The target was ribonuclease HII from Bacillota.

Target sequence: MALRELKGEKLEQELVRLEGMKEYEKAHPDCEMICGLDEAGRGPLAGPVAAGAVILPKDCTLLHLNDSKKLSPARRDALYDEIREKAVAWSVGIVTAEEIDALNILQATYEAMRRAVAGLGVTPDLFLNDALIVPGLPEDKQIKIIKGDAKSVSIAAASIMAKVTRDRMMEEYDRVWPAYGFAKHKGYGTKQHYEAIRENGLCPIHRKTFLKTIH

Starting minibinder sequence: MSEKLKRILQMIRKDIERIEELEAEIEASGSKDRILVLLMEIRIINYFISELVSDAIREAKKQ

Predicted structure:
Amino acid sequence: MALRELKGEKLEQELVRLEGMKEYEKAHPDCEMICGLDEAGRGPLAGPVAAGAVILPKDCTLLHLNDSKKLSPARRDALYDEIREKAVAWSVGIVTAEEIDALNILQATYEAMRRAVAGLGVTPDLFLNDALIVPGLPEDKQIKIIKGDAKSVSIAAASIMAKVTRDRMMEEYDRVWPAYGFAKHKGYGTKQHYEAIRENGLCPIHRKTFLKTIH
Amino acid sequence: MSEKLKRILQMIRKDIERIEELEAEIEASGSKDRILVLLMEIRIINYFISELVSDAIREAKKQ
Repeated sequence: MALRELKGEKLEQELVRLEGMKEYEKAHPDCEMICGLDEAGRGPLAGPVAAGAVILPKDCTLLHLNDSKKLSPARRDALYDEIREKAVAWSVGIVTAEEIDALNILQATYEAMRRAVAGLGVTPDLFLNDALIVPGLPEDKQIKIIKGDAKSVSIAAASIMAKVTRDRMMEEYDRVWPAYGFAKHKGYGTKQHYEAIRENGLCPIHRKTFLKTIH
Repeated sequence: MSEKLKRILQMIRKDIERIEELEAEIEASGSKDRILVLLMEIRIINYFISELVSDAIREAKKQ
């Protein structure tokens, strides 16, 4: 509850910043349903990869919207709620650690994105993707944007949906397997995480193929 | 019923179907670790259903 309402000059500056993040959306005025796509959790040693898909209204304003990694947890939570309220459609696709082991992380990321798009319940006219083209989605409707979560409100919203969802899953896993620190490091390969693995071995949500060189 | 409300209800329906699949997998499992993983998946889906119901209530309140 430390979030403050923007007023006056600060509100005006924020509205200008957000308008600058609509460049790609504005370049396609003929596309009614523009879907932002982004993933979270490609790098961790444990837990799922998640992908967010979000379709925003054309005149949507999400104050403070930014790359999910640049936001405080409290701001991400507030935006997560606001995106769910204001979006035309949204979805998060999840691919588990077991599935990642069966596929590989690249194919699992593509699958998470396909699941997110399938869950929208509508057919997008255009996809704005952070740094990837997703096989199985219409290739001619995808635009790859390097650092897209900093350049597109649609991708930024997707990044928040993916990140908050995955973080909450890792917090739930921490309650069941508390020895590893999942609530803090979210499954990433920190010193704490590796030490916990050395002391306790792997738990069922570890990505065994990421760790198979352990002797 | 608005189109957004219909989409939210479809998301809830798909989550319920997934829970039914997970419950069937639990019934077929002999592994304690496997059962625990599947129960955690159900717990996570229950959390998301609760959020979707809140979204549906908010959408239903719109005139």

All structures and binding effects described here, however plausible, were computed rather than measured.

The Gln10Arg+Tyr47Arg variant was predicted to keep the affinity of the starting design, which remained the working design. On the binder's first helix, Arg10 only grazed the target's Gly121. On the second, Tyr47 had hydrogen-bonded to the target's Arg168, whereas Arg47 set a like charge against it and formed a salt bridge with nearby Glu172. Attraction and repulsion may have cancelled.

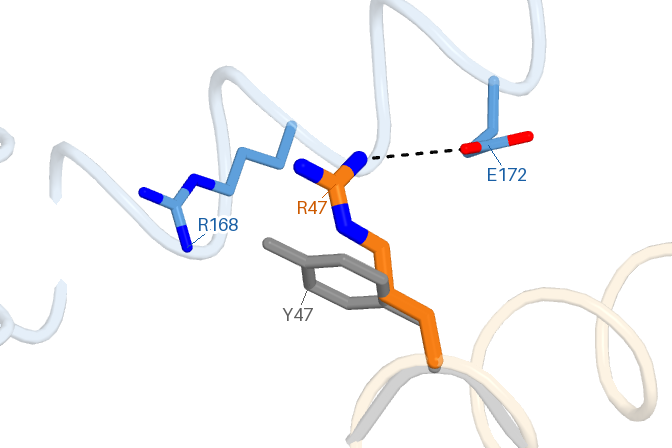
Tyr47Arg beside the target's Arg168 and Glu172, with the old side chain gray, the new one orange and target residues blue. In every panel, a dashed line is a polar contact in that particular model; the discussion ignores those that don't recur across predictions.

Arg34Lys was assessed next, and its computed binding was on par with the working design, so it was not kept. Either side chain at this second-helix position formed a salt bridge with the target's Glu98, suggesting that positive charge was enough.

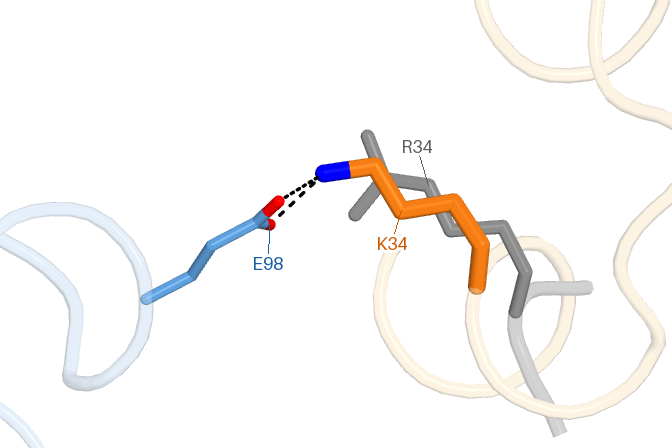
Arg34Lys with the target's Glu98.

Glu41Met gave a predicted affinity gain and became the working design. Glu41, on the second helix, had hardly reached the target's Thr96, while methionine packed against the target's Met169. An uncharged side chain probably suited this largely nonpolar patch better than a carboxylate. The binder's Tyr47 also shifted from the target's Arg168 to Glu172.

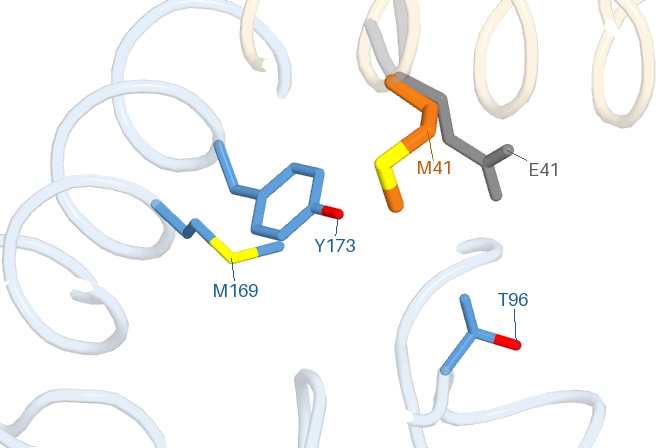
Glu41Met with the target's Thr96, Met169 and Tyr173.

For Met11Leu+Met41Phe, the computed outcome was strongly negative for binding. Leu11, on the first helix, still lay against the target's Trp90, and Phe41 reached the target's Ile94, Thr96 and Met169. However, the binder's Met40 and Ile44 lost their packing on the target's Trp177 and Tyr173, respectively. The bulky ring may have displaced its neighbors, though neither mutation was tested alone.

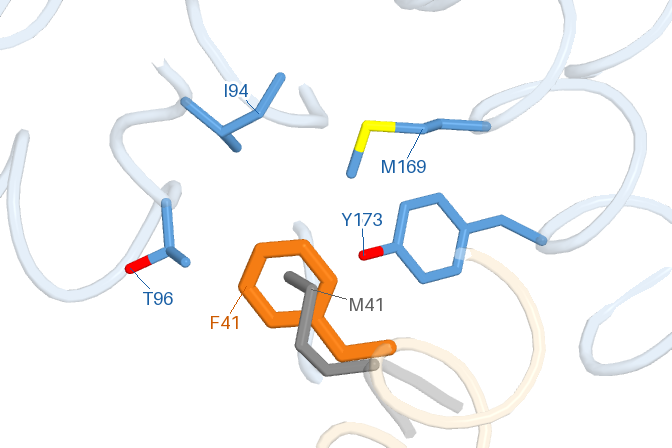
Met41Phe with the target's Ile94, Thr96, Met169 and Tyr173.

Introducing Arg7Leu+Met11Ile+Ile44Leu+Glu51Asp brought a steep decline in predicted binding. On the first helix, Leu7 could not make arginine's hydrogen bond to the backbone of the target's Val88, and Ile11 left the target's Trp90. On the second, Leu44 traded the target's Glu172 and Tyr173 for Ile94. The shorter Asp51 lost both the hydrogen bond to the target's Tyr80 and the salt bridge with Arg168. Any of these could have contributed.

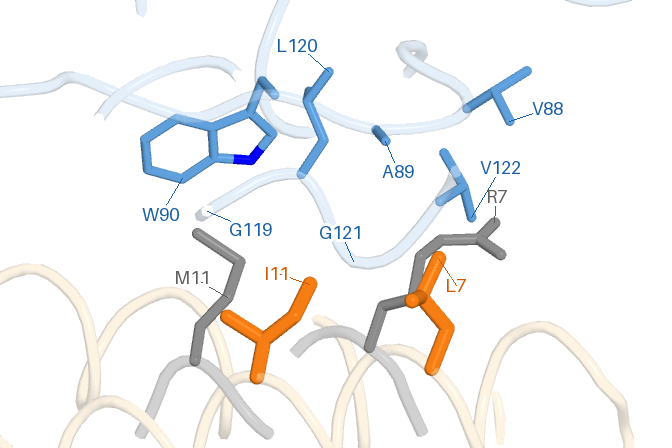
Arg7Leu and Met11Ile with the target's stretches Val88 to Trp90 and Gly119 to Val122.

With Arg7Lys+Leu36Phe+Ile44Leu+Glu51Lys, affinity was expected to fall sharply. No reliable binding arrangement emerged, so the new contacts were unknown. Leu36 had rested on the target's Trp177, and Glu51 had paired with the target's Arg168. Placing lysine near both that arginine and Arg84 was one plausible cause among the four changes.

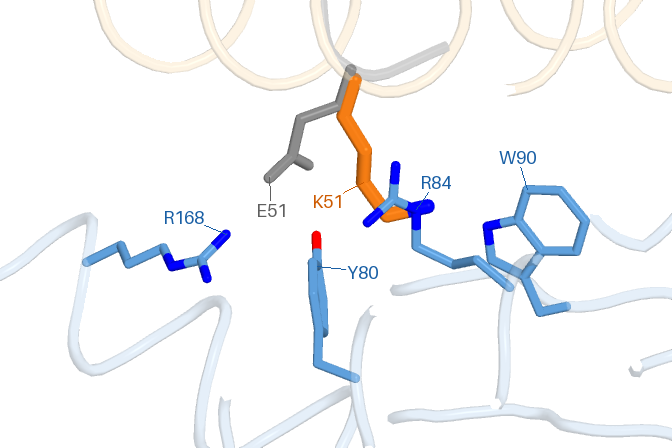
Glu51Lys laid onto the earlier design's pose, with the target's Tyr80, Arg84, Trp90 and Arg168.

The Asp33Asn+Tyr47Arg variant was predicted to gain affinity and became the working design. Asn33, on the second helix, packed on the target's Pro204 just as aspartate had. Arg47 moved from the target's Glu172 to lie along Arg168, despite their like charges. Elsewhere, the binder's Met11 gained the target's Ala89, and its Lys14 gained Gly119 and Gly121, while its Met41 left Met169. Better seating of the first helix may have helped, since contacts at the mutated positions did not explain the gain.

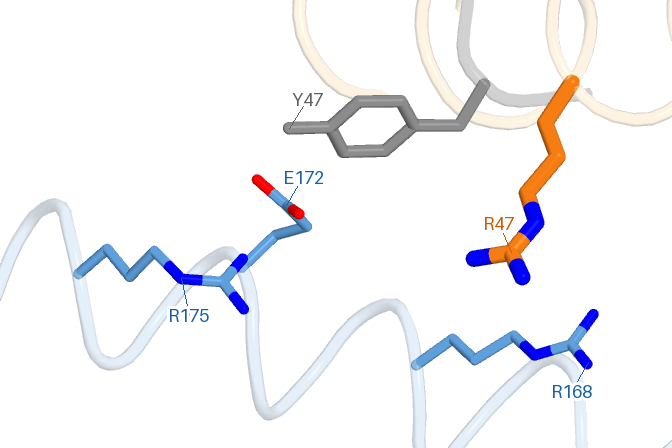
Tyr47Arg with the target's Arg168, Glu172 and Arg175.

Phe48Leu was assessed alone, and its modelled binding was far weaker than that of the working design. From the second helix, Phe48 had spanned the target's Trp90, Val92 and Thr165. Leucine reached only Trp90, and the binder's Ile44 also lost Thr165. This hydrophobic site apparently needed the breadth of the aromatic ring.

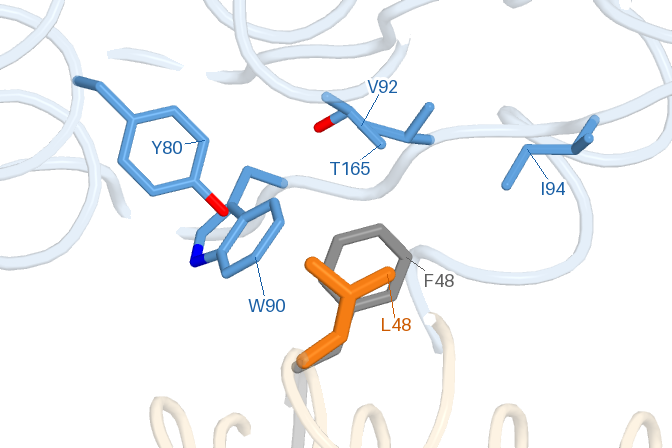
Phe48Leu with the target's Tyr80, Trp90, Val92, Ile94 and Thr165.

Met11Leu+Arg43Met gave a large predicted affinity loss. Met11 had packed against the target's Ala89 and Trp90, but leucine merely skimmed the loop from Gly119 to Gly121. On the second helix, replacing Arg43 removed a salt bridge with the target's Glu172. Both a nonpolar contact and a charge pair were gone, and their shares could not be separated.

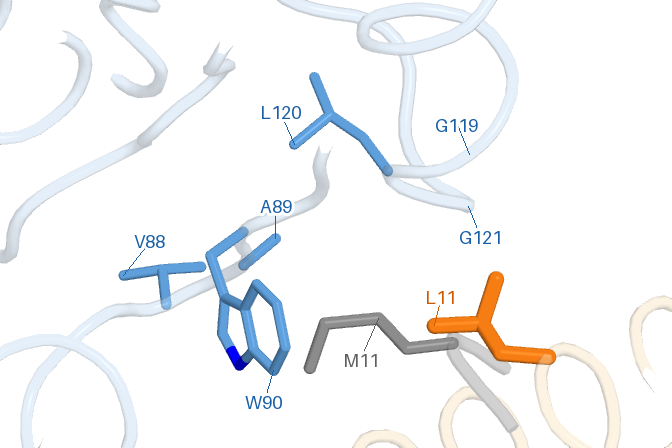
Met11Leu with the target's stretches Val88 to Trp90 and Gly119 to Gly121.

The computed outcome for Lys4Ser+Lys14Pro+Met41Gly+Arg47Lys was heavily negative, and the binder could not be placed with confidence. Lys4 had hydrogen-bonded to the target's backbone at Glu85 and Ala87, and Met41 had covered the target's Ile94 and Thr96. Besides removing those side chains, the variant put proline in one helix and glycine in the other, which may have destabilized both.

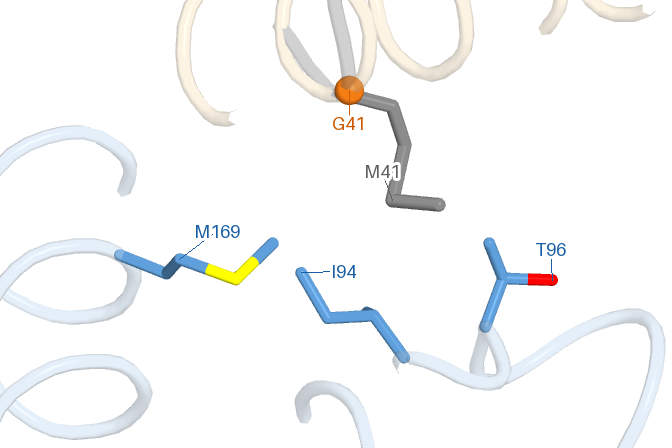
Met41Gly laid onto the earlier design's pose, with the target's Ile94, Thr96 and Met169.

Introducing Met11Gln+Arg34Lys+Met41Glu+Phe48Ile led to a major decline in modelled binding. Lys34 preserved the salt bridge with the target's Glu98. However, the polar Gln11 left the target's Ala89 and Trp90, Glu41 only brushed Thr96, and Ile48 found no lasting partner. The result agreed with the earlier single mutations, which had favored methionine over glutamate at position 41 and the ring at position 48.

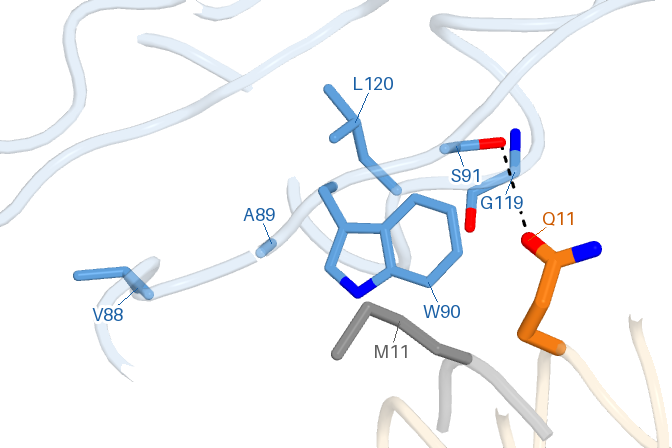
Met11Gln with the target's Val88 to Ser91, Gly119 and Leu120.

With Arg18Trp+Val37Tyr+Ile44Leu+Leu52Val, affinity was expected to drop greatly, and no dependable complex was obtained. The binder's Arg18 had been near the target's Arg115, Val37 near Trp177 and Pro204, Ile44 against Thr165 and Met169, and Leu52 against Trp90. The two new rings may have crowded the interface, or the shorter valine may have loosened it.

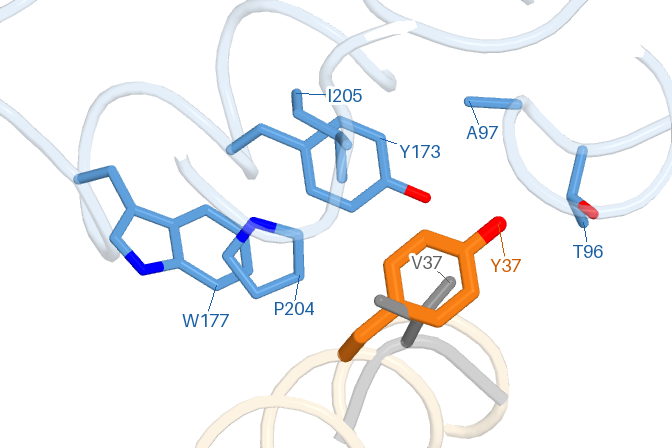
Val37Tyr with the target's Thr96, Ala97, Tyr173, Trp177, Pro204 and Ile205.

The Arg7Val+Leu36Met+Arg47Asp+Arg58Tyr variant was predicted to hold about the same affinity and was not adopted. Val7 exchanged the target's Val88 for Ala89 and Val122, and Met36 added the target's Val176 to its Trp177 contact. Neither Asp47 nor Tyr58 engaged the target steadily. Either the two lost arginines mattered little, or the added nonpolar packing compensated.

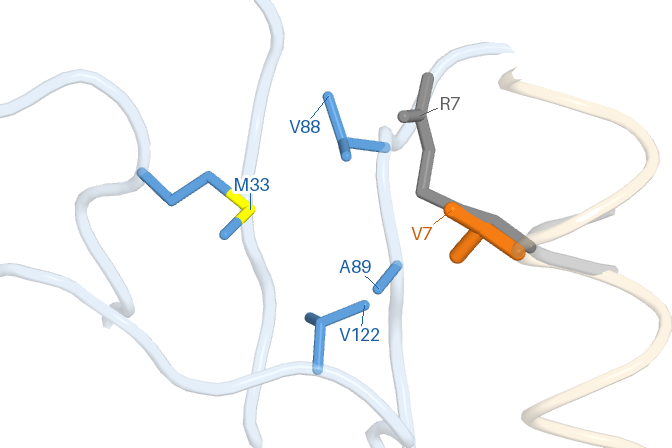
Arg7Val with the target's Met33, Val88, Ala89 and Val122.

Arg58Ala was assessed by itself, and its computed binding matched the working design, which stayed in place. Near the end of the second helix, Arg58 had formed a salt bridge with the target's Glu85 while sitting close to the positively charged Arg84. Alanine gave up both, suggesting that the arginine offered little net benefit.

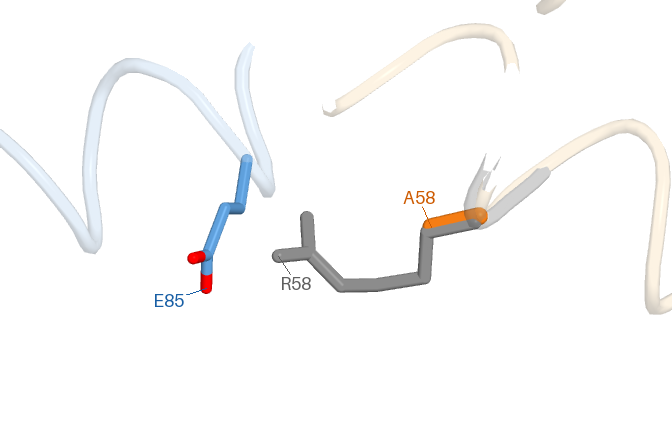
Arg58Ala with the target's Glu85.

Met11Leu+Arg34Lys+Arg47His+Asp55Leu gave a severe predicted affinity loss, with no trustworthy model of the complex. Asp55, on the second helix, had formed a salt bridge with the target's Arg84 that leucine could not supply. Met11 was also replaced again, as in several other poorly predicted variants, but no single mutation could be blamed.

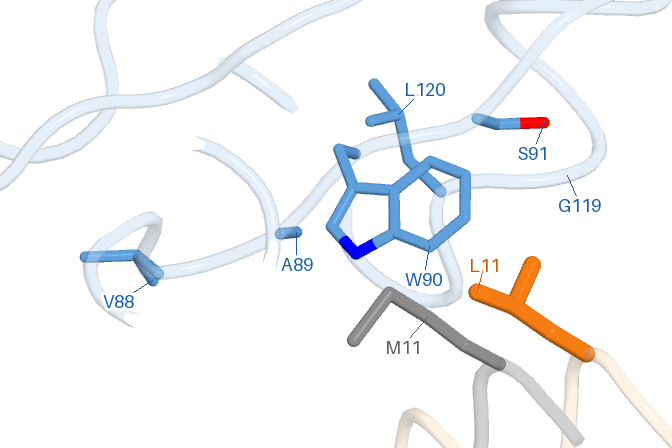
Met11Leu with the target's Val88 to Ser91, Gly119 and Leu120.

For Arg58His, the computed outcome was negative for binding. Histidine still packed against the target's Glu85, with a hydrogen bond replacing the salt bridge. Because alanine had lost that bridge without penalty, the contacts did not explain the decline.

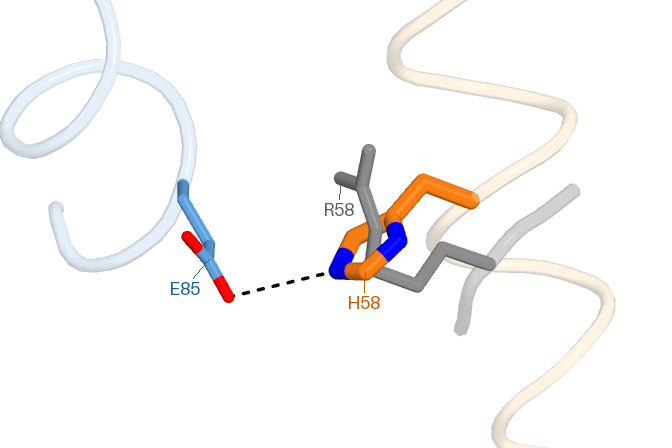
Arg58His with the target's Glu85.

Introducing Arg7Ile+Asn33Asp+Arg34Lys+Met41His improved predicted binding, and this variant became the working design. Where Arg7 had touched only the target's Val88, Ile7 packed on Val88, Ala89 and Val122, a nonpolar cluster suited to a branched hydrocarbon. The restored Asp33 stayed on the target's Pro204, and Lys34 added packing to its salt bridge with Glu98. His41 kept the target's Ile94 but not Thr96, and the binder's Arg18 came to rest against the target's Arg115. Ile7 was a plausible contributor, but it was never tested alone.

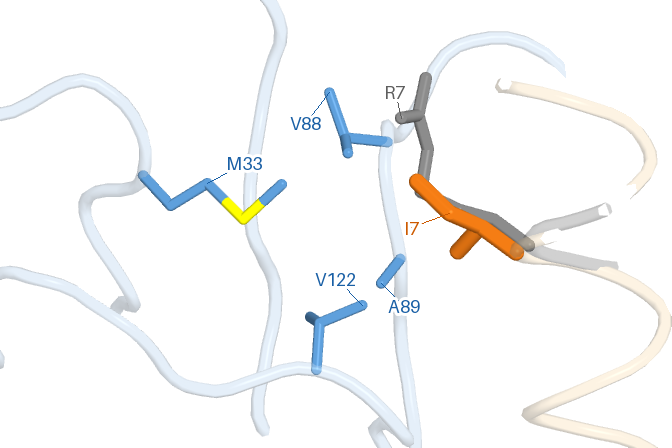
Arg7Ile with the target's Met33, Val88, Ala89 and Val122.

That variant was the best overall. It carried Arg7Ile+Arg34Lys+Glu41His+Tyr47Arg relative to the start and was predicted to bind far better, through a confidently modelled interface.

Final sequence: MSEKLKIILQMIRKDIERIEELEAEIEASGSKDKILVLLMHIRIINRFISELVSDAIREAKKQ

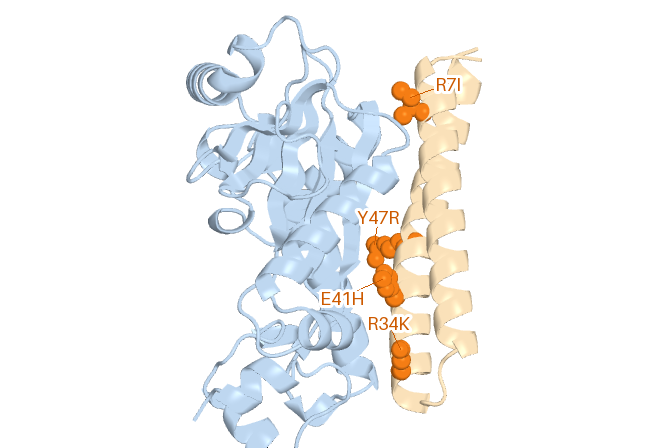
The final complex, with the target pale blue, the binder pale orange and side chains that differ from the start as orange spheres.

For this target, the predictions favored a hydrophobic core bordered by charge pairs. The clearest requirement was the binder's Phe48, covering the target's Trp90, Val92 and Thr165. The binder's Met11 and Leu52 shared Trp90, while its Met40 and Ile44 covered the target's surface from Thr165 to Trp177. Every variant replacing Met11 or Ile44 was predicted to bind far worse, though always alongside other mutations. The best design also had a branched nonpolar residue at position 7, and methionine or histidine at position 41 appeared preferable to glutamate.

Around that core, the favored designs kept a positive binder residue at position 34 for the target's Glu98, Arg43 for its Glu172, Glu51 for its Tyr80 and Arg168, and Asp55 for its Arg84. Positions 33, 47 and 58 seemed more tolerant, apart from histidine at 58. The predictions argued against shrinking Phe48 and, less directly, against breaking those charge pairs, adding large rings at positions 37 or 41, or putting proline or glycine within the helices.